Designing a nanobody against an archaeal HIT domain protein

The target is a HIT domain-containing protein from Archaea: MFYQKILKNFRKKDFCPFCNSNSEFRIIENESAYITLARAPYVKNHLLVIPKRHILSLNNLTGNEKKEIFDLMLSGIKLLEKKYPAVQMQYKEGDLISAGKTIPHAHFHLVPKRKKTKEIKDKRKFLREGELIKKVNEVKNF

The starting design is a 114-residue nanobody: QVQLVESGGGLVQAGGSLRLSCAASGSIADALQVGWYRQAPGKQRELVAAIALSGSISYADSVKGRFTLSRDNAKNTVYLQMNSLKPEDTAVYYCNVKRGGDYWGQGTQVTVSS

Computed backbone of the complex, before any changes:
Amino acid sequence: MFYQKILKNFRKKDFCPFCNSNSEFRIIENESAYITLARAPYVKNHLLVIPKRHILSLNNLTGNEKKEIFDLMLSGIKLLEKKYPAVQMQYKEGDLISAGKTIPHAHFHLVPKRKKTKEIKDKRKFLREGELIKKVNEVKNF
Amino acid sequence: QVQLVESGGGLVQAGGSLRLSCAASGSIADALQVGWYRQAPGKQRELVAAIALSGSISYADSVKGRFTLSRDNAKNTVYLQMNSLKPEDTAVYYCNVKRGGDYWGQGTQVTVSS
């Protein structure tokens, strides 16, 4: 079944799959959070770190929840490093469509990376110090 | 396959202490998670305390400050020191090891009388 159709069903039922996860799918857990395998993965062995409490934003995490989520992320990274040379952590904050999120419940992605033998040329420009200072001051005035 | 045998449960008065032990038939040093769950009558099994692969330890909010999880990797044994016990701690306590599979002991009864 395509993920888009499953998402529509969740929204119709006001159902959060992360709050109602089957405990048999939890790879490890602590008091505040659990690790599971993504059911709509970006890549093979894509893991999610998910707070047990239904929250939409990292700003709503308690201090203890932040510590426990980070501790689980470290365990998930260590697990993936047994098989992969690199792990990318991703988190998306904000509006569902703008951030590219599909489930309205905070979650972190642990995305394993396969070995690459060819370095990709980096075409990004490096800011000179004067331009950098100007841009920093602009951000400080947001 | 890992076999787990719990011991140290029993009947204790409120305010008392118990120490649970869990002997594993194999190594627990590199487990994804090692710890204790409990299940009271009519309730779902809940996490009490766990050591994760990173080495960090987590406790249920209801036991924090009263219970201490430890392990002895040389003896493949996990311990739960339970102090200041309350009647709501009454449950069957299960040892759990997650490594390649999800392994559980048969459980040990802890009963705290008021």

Residues are numbered sequentially along each chain, not by an antibody scheme. All structures and outcomes here are computed predictions about the interface, not measurements.

The binder sits across a target strand and a helix. On the strand side, Gln33 in its CDR1 loop and Tyr37 and Leu47 in its framework meet the target's Ile28, Glu29 and Asn30. Along the helix, the binder's Leu32 and its CDR2 residues Leu53, Ser54 and Ser56 cover the stretch from Asp71 to Leu79. Binder Ser58 bridges the two regions. Each variant is made from the running best and compared with it.

1. Can S58Y be regarded as beneficial for engaging the target? Result: No, it is predicted to be very detrimental. Ser58 in CDR2 rests against the target's Asn30 and hydrogen-bonds to the Glu31 backbone and to Glu68. With tyrosine, no reliable binding arrangement emerges. The ring probably crowds this junction and carries the hydroxyl too far out to make the same bonds.

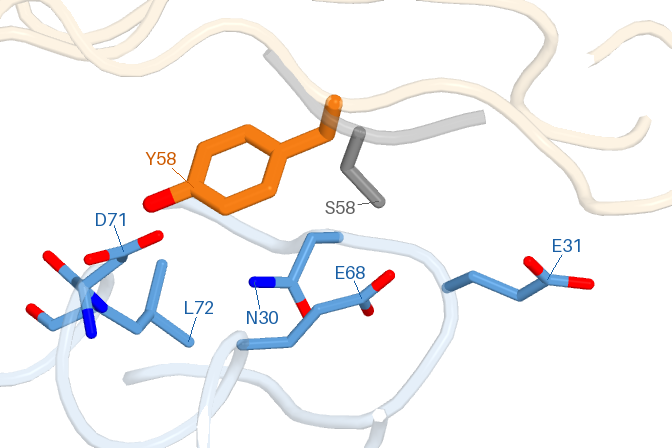
S58Y, with the old side chain in gray, the new one in orange, and target residues including Asn30, Glu31 and Glu68 in blue. Throughout, dashed lines are the polar contacts of just the one model drawn; the text goes by what most predictions agree on, which may be fewer bonds.

2. Could A52Y, S54E and K98F together strengthen binding? Result: No, predicted binding falls sharply. In CDR2, Ala52 only grazes the target's Ser75, while Ser54 hydrogen-bonds to it. Lys98 in CDR3 just reaches target Ile27. The variant cannot be placed with confidence. Two new rings and a longer acid may overfill the interface, but their effects cannot be separated.

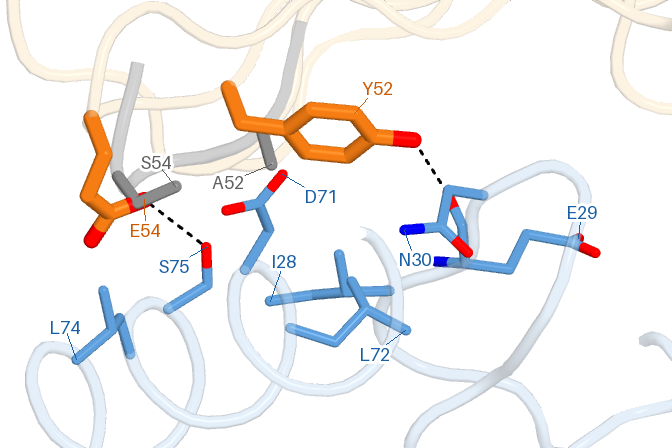
S54E and A52Y near the target's Ile28, Asp71, Leu74 and Ser75.

3. After Q33K, S56E and Y59I, does the binder attach better than before? Result: No, it is expected to attach far less well. Gln33 lies against the target's Ile28 and bonds to the Glu29 backbone, Ser56 rests on Asp71, and Tyr59 brushes Glu31 and Glu68. The variant's position is uncertain. Losing the glutamine's amide or placing an acid beside Asp71 could each contribute.

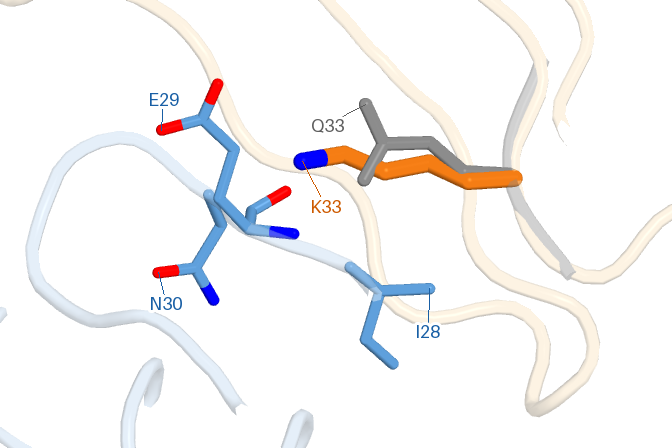
Q33K, overlaid on the earlier design's pose, with target Ile28, Glu29 and Asn30.

4. How does L32S affect recognition of the target? Result: Predicted recognition suffers greatly. Leu32 in CDR1 makes a hydrophobic contact with the target's Leu79, and the serine variant yields no dependable complex. Serine may be too small to fill this space.

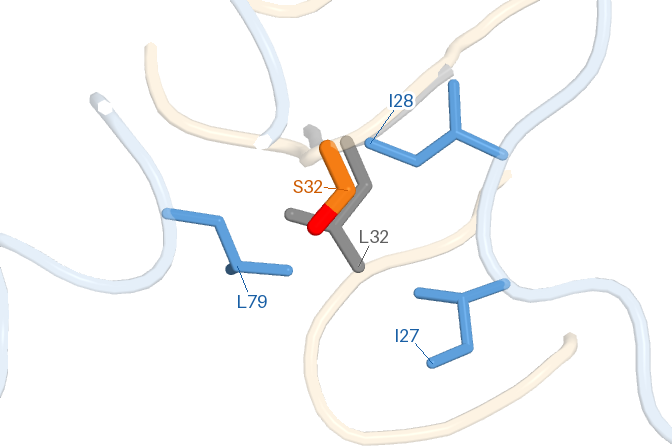
L32S beside the target's Ile27, Ile28 and Leu79.

5. What does L32N do to complex formation? Result: It is predicted to leave it essentially unaffected. Asn32 rests against the target's Ile28 instead of Leu79. Asparagine is polar but closer to leucine in size and shape than serine is, which suggests that filling the space matters more than hydrophobicity. The starting design remains the running best.

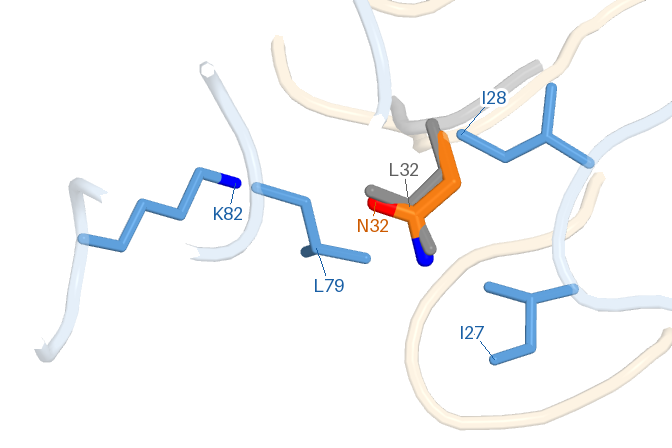
L32N among the target's Ile27, Ile28, Leu79 and Lys82.

6. Does the variant with A50L, L53I and S56F gain or lose affinity? Result: It loses predicted affinity. Leu50 presses on the target's Glu29, which alanine hardly reached, and Phe56 extends its contact from Asp71 to Lys67 and Glu68. Ile53 keeps Lys78 but trades Leu79 for Ser75. Meanwhile, binder Ser54 loses both hydrogen bonds to Ser75 and gains one to Asp71. The added bulk seems to shift CDR2 on the helix, though no single change can be blamed.

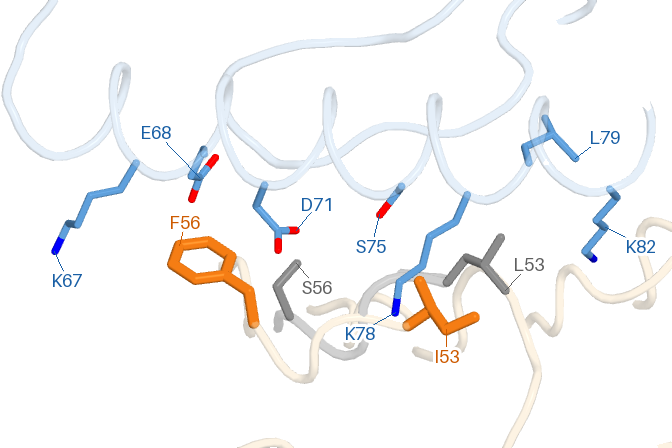
L53I and S56F along the target's Lys67, Glu68, Asp71, Ser75, Lys78 and Leu79.

7. Can L32I, S54K and S58P be considered beneficial? Result: No, the modelled effect is strongly detrimental. The original residues contact the target's Leu79, Ser75 and Glu68, respectively, and the variant finds no convincing fit. Proline has neither the hydroxyl nor the backbone NH of Ser58, and lysine is much longer than Ser54. Either could explain the loss, and the isoleucine's part is unknown.

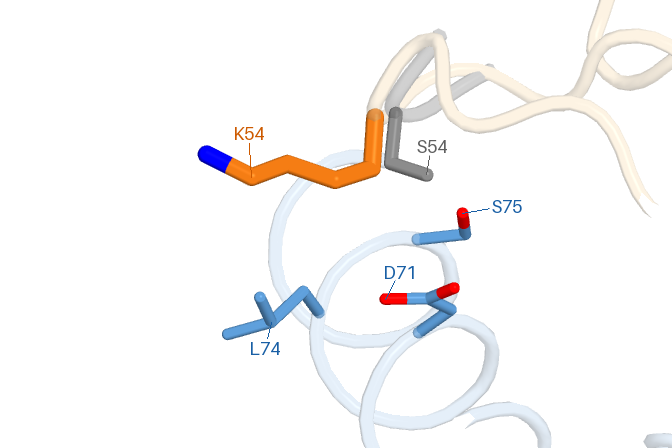
S54K beside the target's Asp71, Leu74 and Ser75.

8. Could A50R, S56K and S58E boost binding? Result: No, they are predicted to reduce it greatly. Ala50 and Ser56 lie by the target's Glu29 and Asp71, so positive charges look plausible there, yet no trustworthy complex forms. Glu58 replaces a hydrogen-bond donor with an acid near the target's Glu31 and Glu68. Repulsion or crowding may outweigh any attraction.

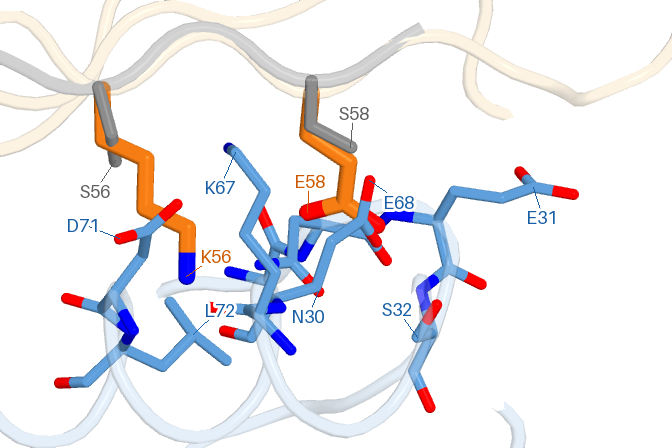
S58E and S56K, overlaid on the earlier design's pose, with target Glu29, Glu31, Glu68 and Asp71.

9. Does the binder attach better after L53W? Result: No, it is predicted to attach less well. Leu53 lies against the target's Lys78 and Leu79, whereas tryptophan keeps only Lys78. Binder Ser56 gains a hydrogen bond to Asp71, but Ser54 loses both of its bonds to Ser75. As in variant 6, replacing Leu53 goes with losing these bonds and the Leu79 contact, suggesting that leucine's shape helps seat the loop.

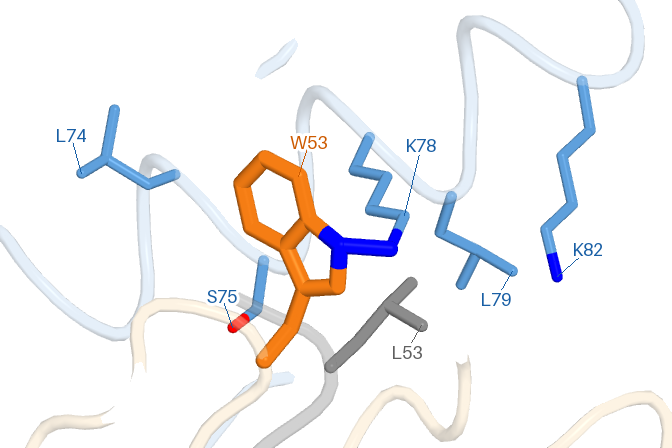
L53W near the target's Ser75, Lys78 and Leu79.

10. What effect does S54D have on recognition? Result: Predicted recognition improves. Asp54 keeps serine's contacts with the target's Leu74 and Ser75, including both hydrogen bonds, and also touches Asp71. Binder Leu53 gains contact and a backbone hydrogen bond with Ser75, while Leu47 loses touch with Glu29. A closer fit to the helix apparently outweighs the like charges of Asp54 and Asp71. This variant becomes the running best.

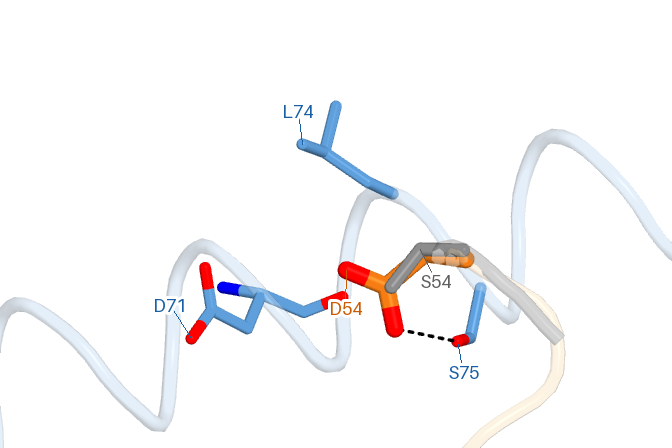
S54D with the target's Asp71, Leu74 and Ser75.

11. How do D54S, G55D and S58Y influence complex formation? Result: It is predicted to be strongly disfavoured. The variant gives up Asp54's fit against the target helix and Ser58's hydrogen-bonding side chain, and its placement is unresolved. Gly55 has no consistent target contact, though it may help CDR2 turn. S58Y was very damaging alone, so this says little about G55D.

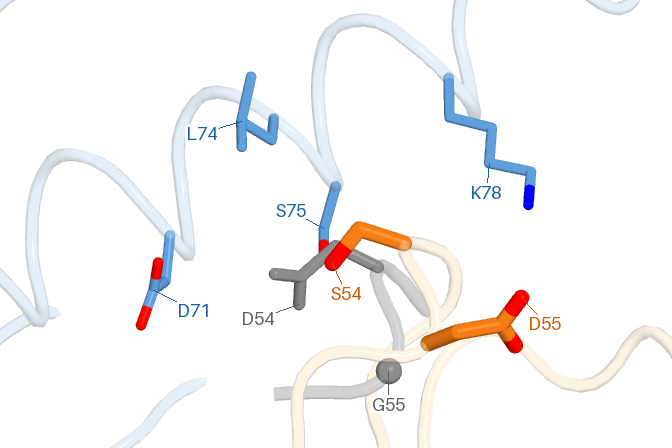
D54S and G55D near the target's Asp71, Leu74, Ser75 and Lys78.

12. Do A52I, K98R and G100R bring a gain or a loss in affinity? Result: They bring a predicted gain. Ala52 only skims the target's Ile28 and Ser75, whereas Ile52 nestles against Ile28, Asp71 and Leu72, between strand and helix. Lys98 scarcely reaches Ile27, whereas Arg98 hydrogen-bonds to the target's Arg26 backbone and forms a salt bridge with Glu29. Position 100 in CDR3 makes no lasting contact with either residue in place. Hydrophobic filling and charge pairing are both plausible causes, but neither is isolated. All three changes join S54D in the running best.

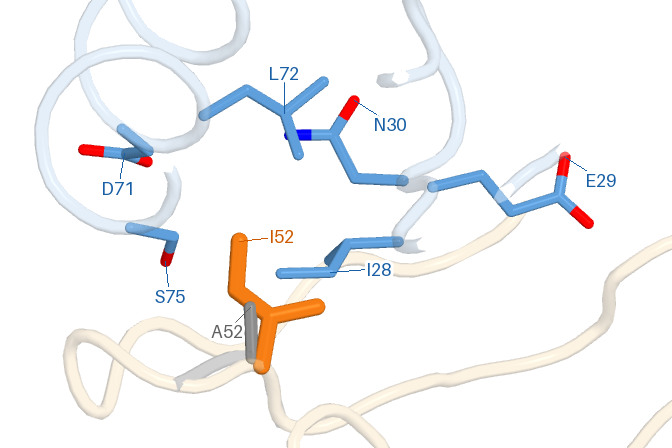
A52I among the target's Ile28, Asp71, Leu72 and Ser75.

13. Is R98Y beneficial for engaging the target? Result: No, it is predicted to be highly detrimental. Arg98 links the target's Arg26 backbone and Glu29, and with tyrosine the binder has no well-defined position. A neutral ring cannot form the salt bridge, which suggests that this site needs a long, positive side chain.

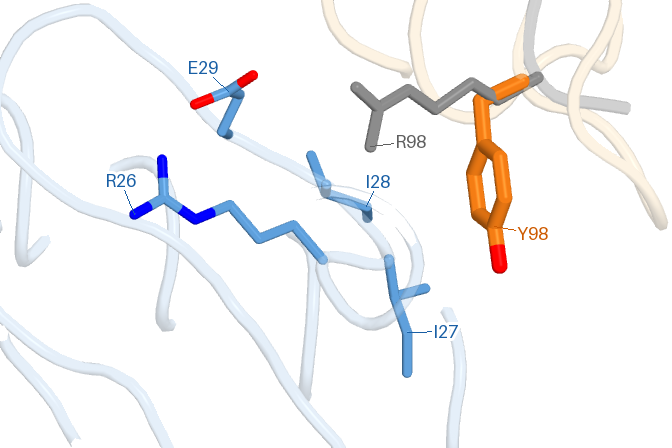
R98Y, overlaid on the earlier design's pose, with target Arg26, Ile27, Ile28 and Glu29.

14. Could I52L, D54S and S58Y tighten binding? Result: No, computed binding is far weaker. The changes disturb Ile52's fit against the target's Ile28 and Leu72, Asp54's hold on the helix and Ser58's bond to Glu68. No credible complex results. Tyr58 may be enough to explain this, so leucine at 52 cannot be judged.

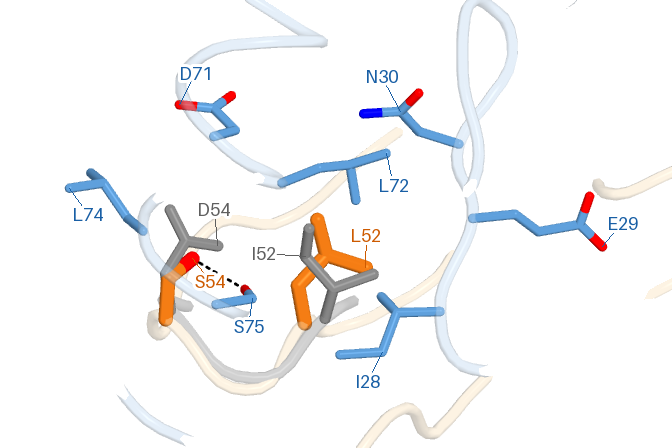
D54S and I52L near the target's Ile28, Asp71, Leu72, Leu74 and Ser75.

15. After Q33Y, does the binder attach more firmly? Result: No, predicted attachment is much poorer. Gln33 hydrogen-bonds to the target's Glu29 backbone, and the tyrosine variant cannot be docked reliably. Together with the lysine in variant 3, this hints that the strand suits glutamine's reach and amide group.

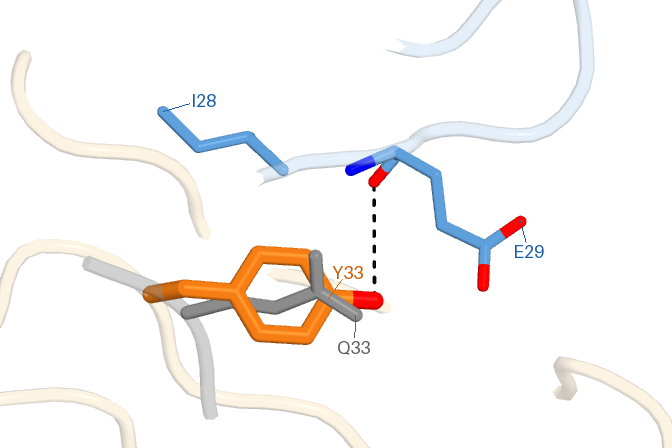
Q33Y beside the target's Ile28 and Glu29.

16. How does S58Y alone affect recognition in the current running best? Result: Predicted recognition again suffers badly. Ser58 still touches the target's Asn30 and bonds to Glu31 and Glu68, and tyrosine again leaves the complex ill-defined. The gains elsewhere do not appear to make room for a ring here.

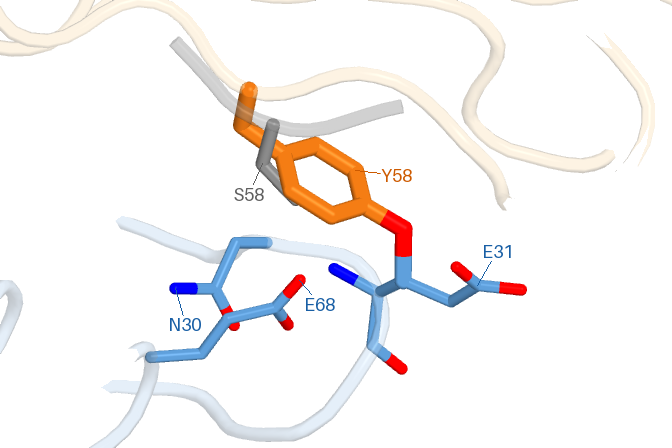
S58Y with the target's Asn30, Glu31 and Glu68.

The overall best is variant 12, carrying A52I, S54D, K98R and G100R. It is predicted to bind far better than the start, with moderate confidence in the modelled interface.

Its sequence is: QVQLVESGGGLVQAGGSLRLSCAASGSIADALQVGWYRQAPGKQRELVAAIILDGSISYADSVKGRFTLSRDNAKNTVYLQMNSLKPEDTAVYYCNVRRRGDYWGQGTQVTVSS

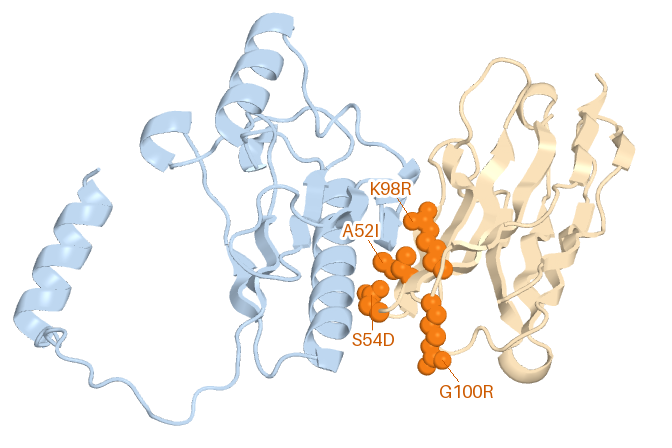
The final complex, with the target in pale blue, the binder in pale orange and the side chains that differ from the start as orange spheres.

What does this target want from a binder? Along its strand, the predictions favor polar partners for Glu29: Gln33 for the backbone, along with Tyr37 and the positive Arg98. Between strand and helix they favor a hydrophobic filler such as Ile52 against the target's Ile28 and Leu72, and a small hydrogen-bond donor, Ser58, by Glu31 and Glu68. On the helix they favor Leu53 against Lys78 and Leu79, and a short polar residue at 54, preferably aspartate, bonded to Ser75. Binder position 32 accepts a medium-sized leucine or asparagine.

The predictions argue against serine at 32, aromatic rings at 33, 53, 58 and 98, and changes that pull CDR2 away from the target's Ser75.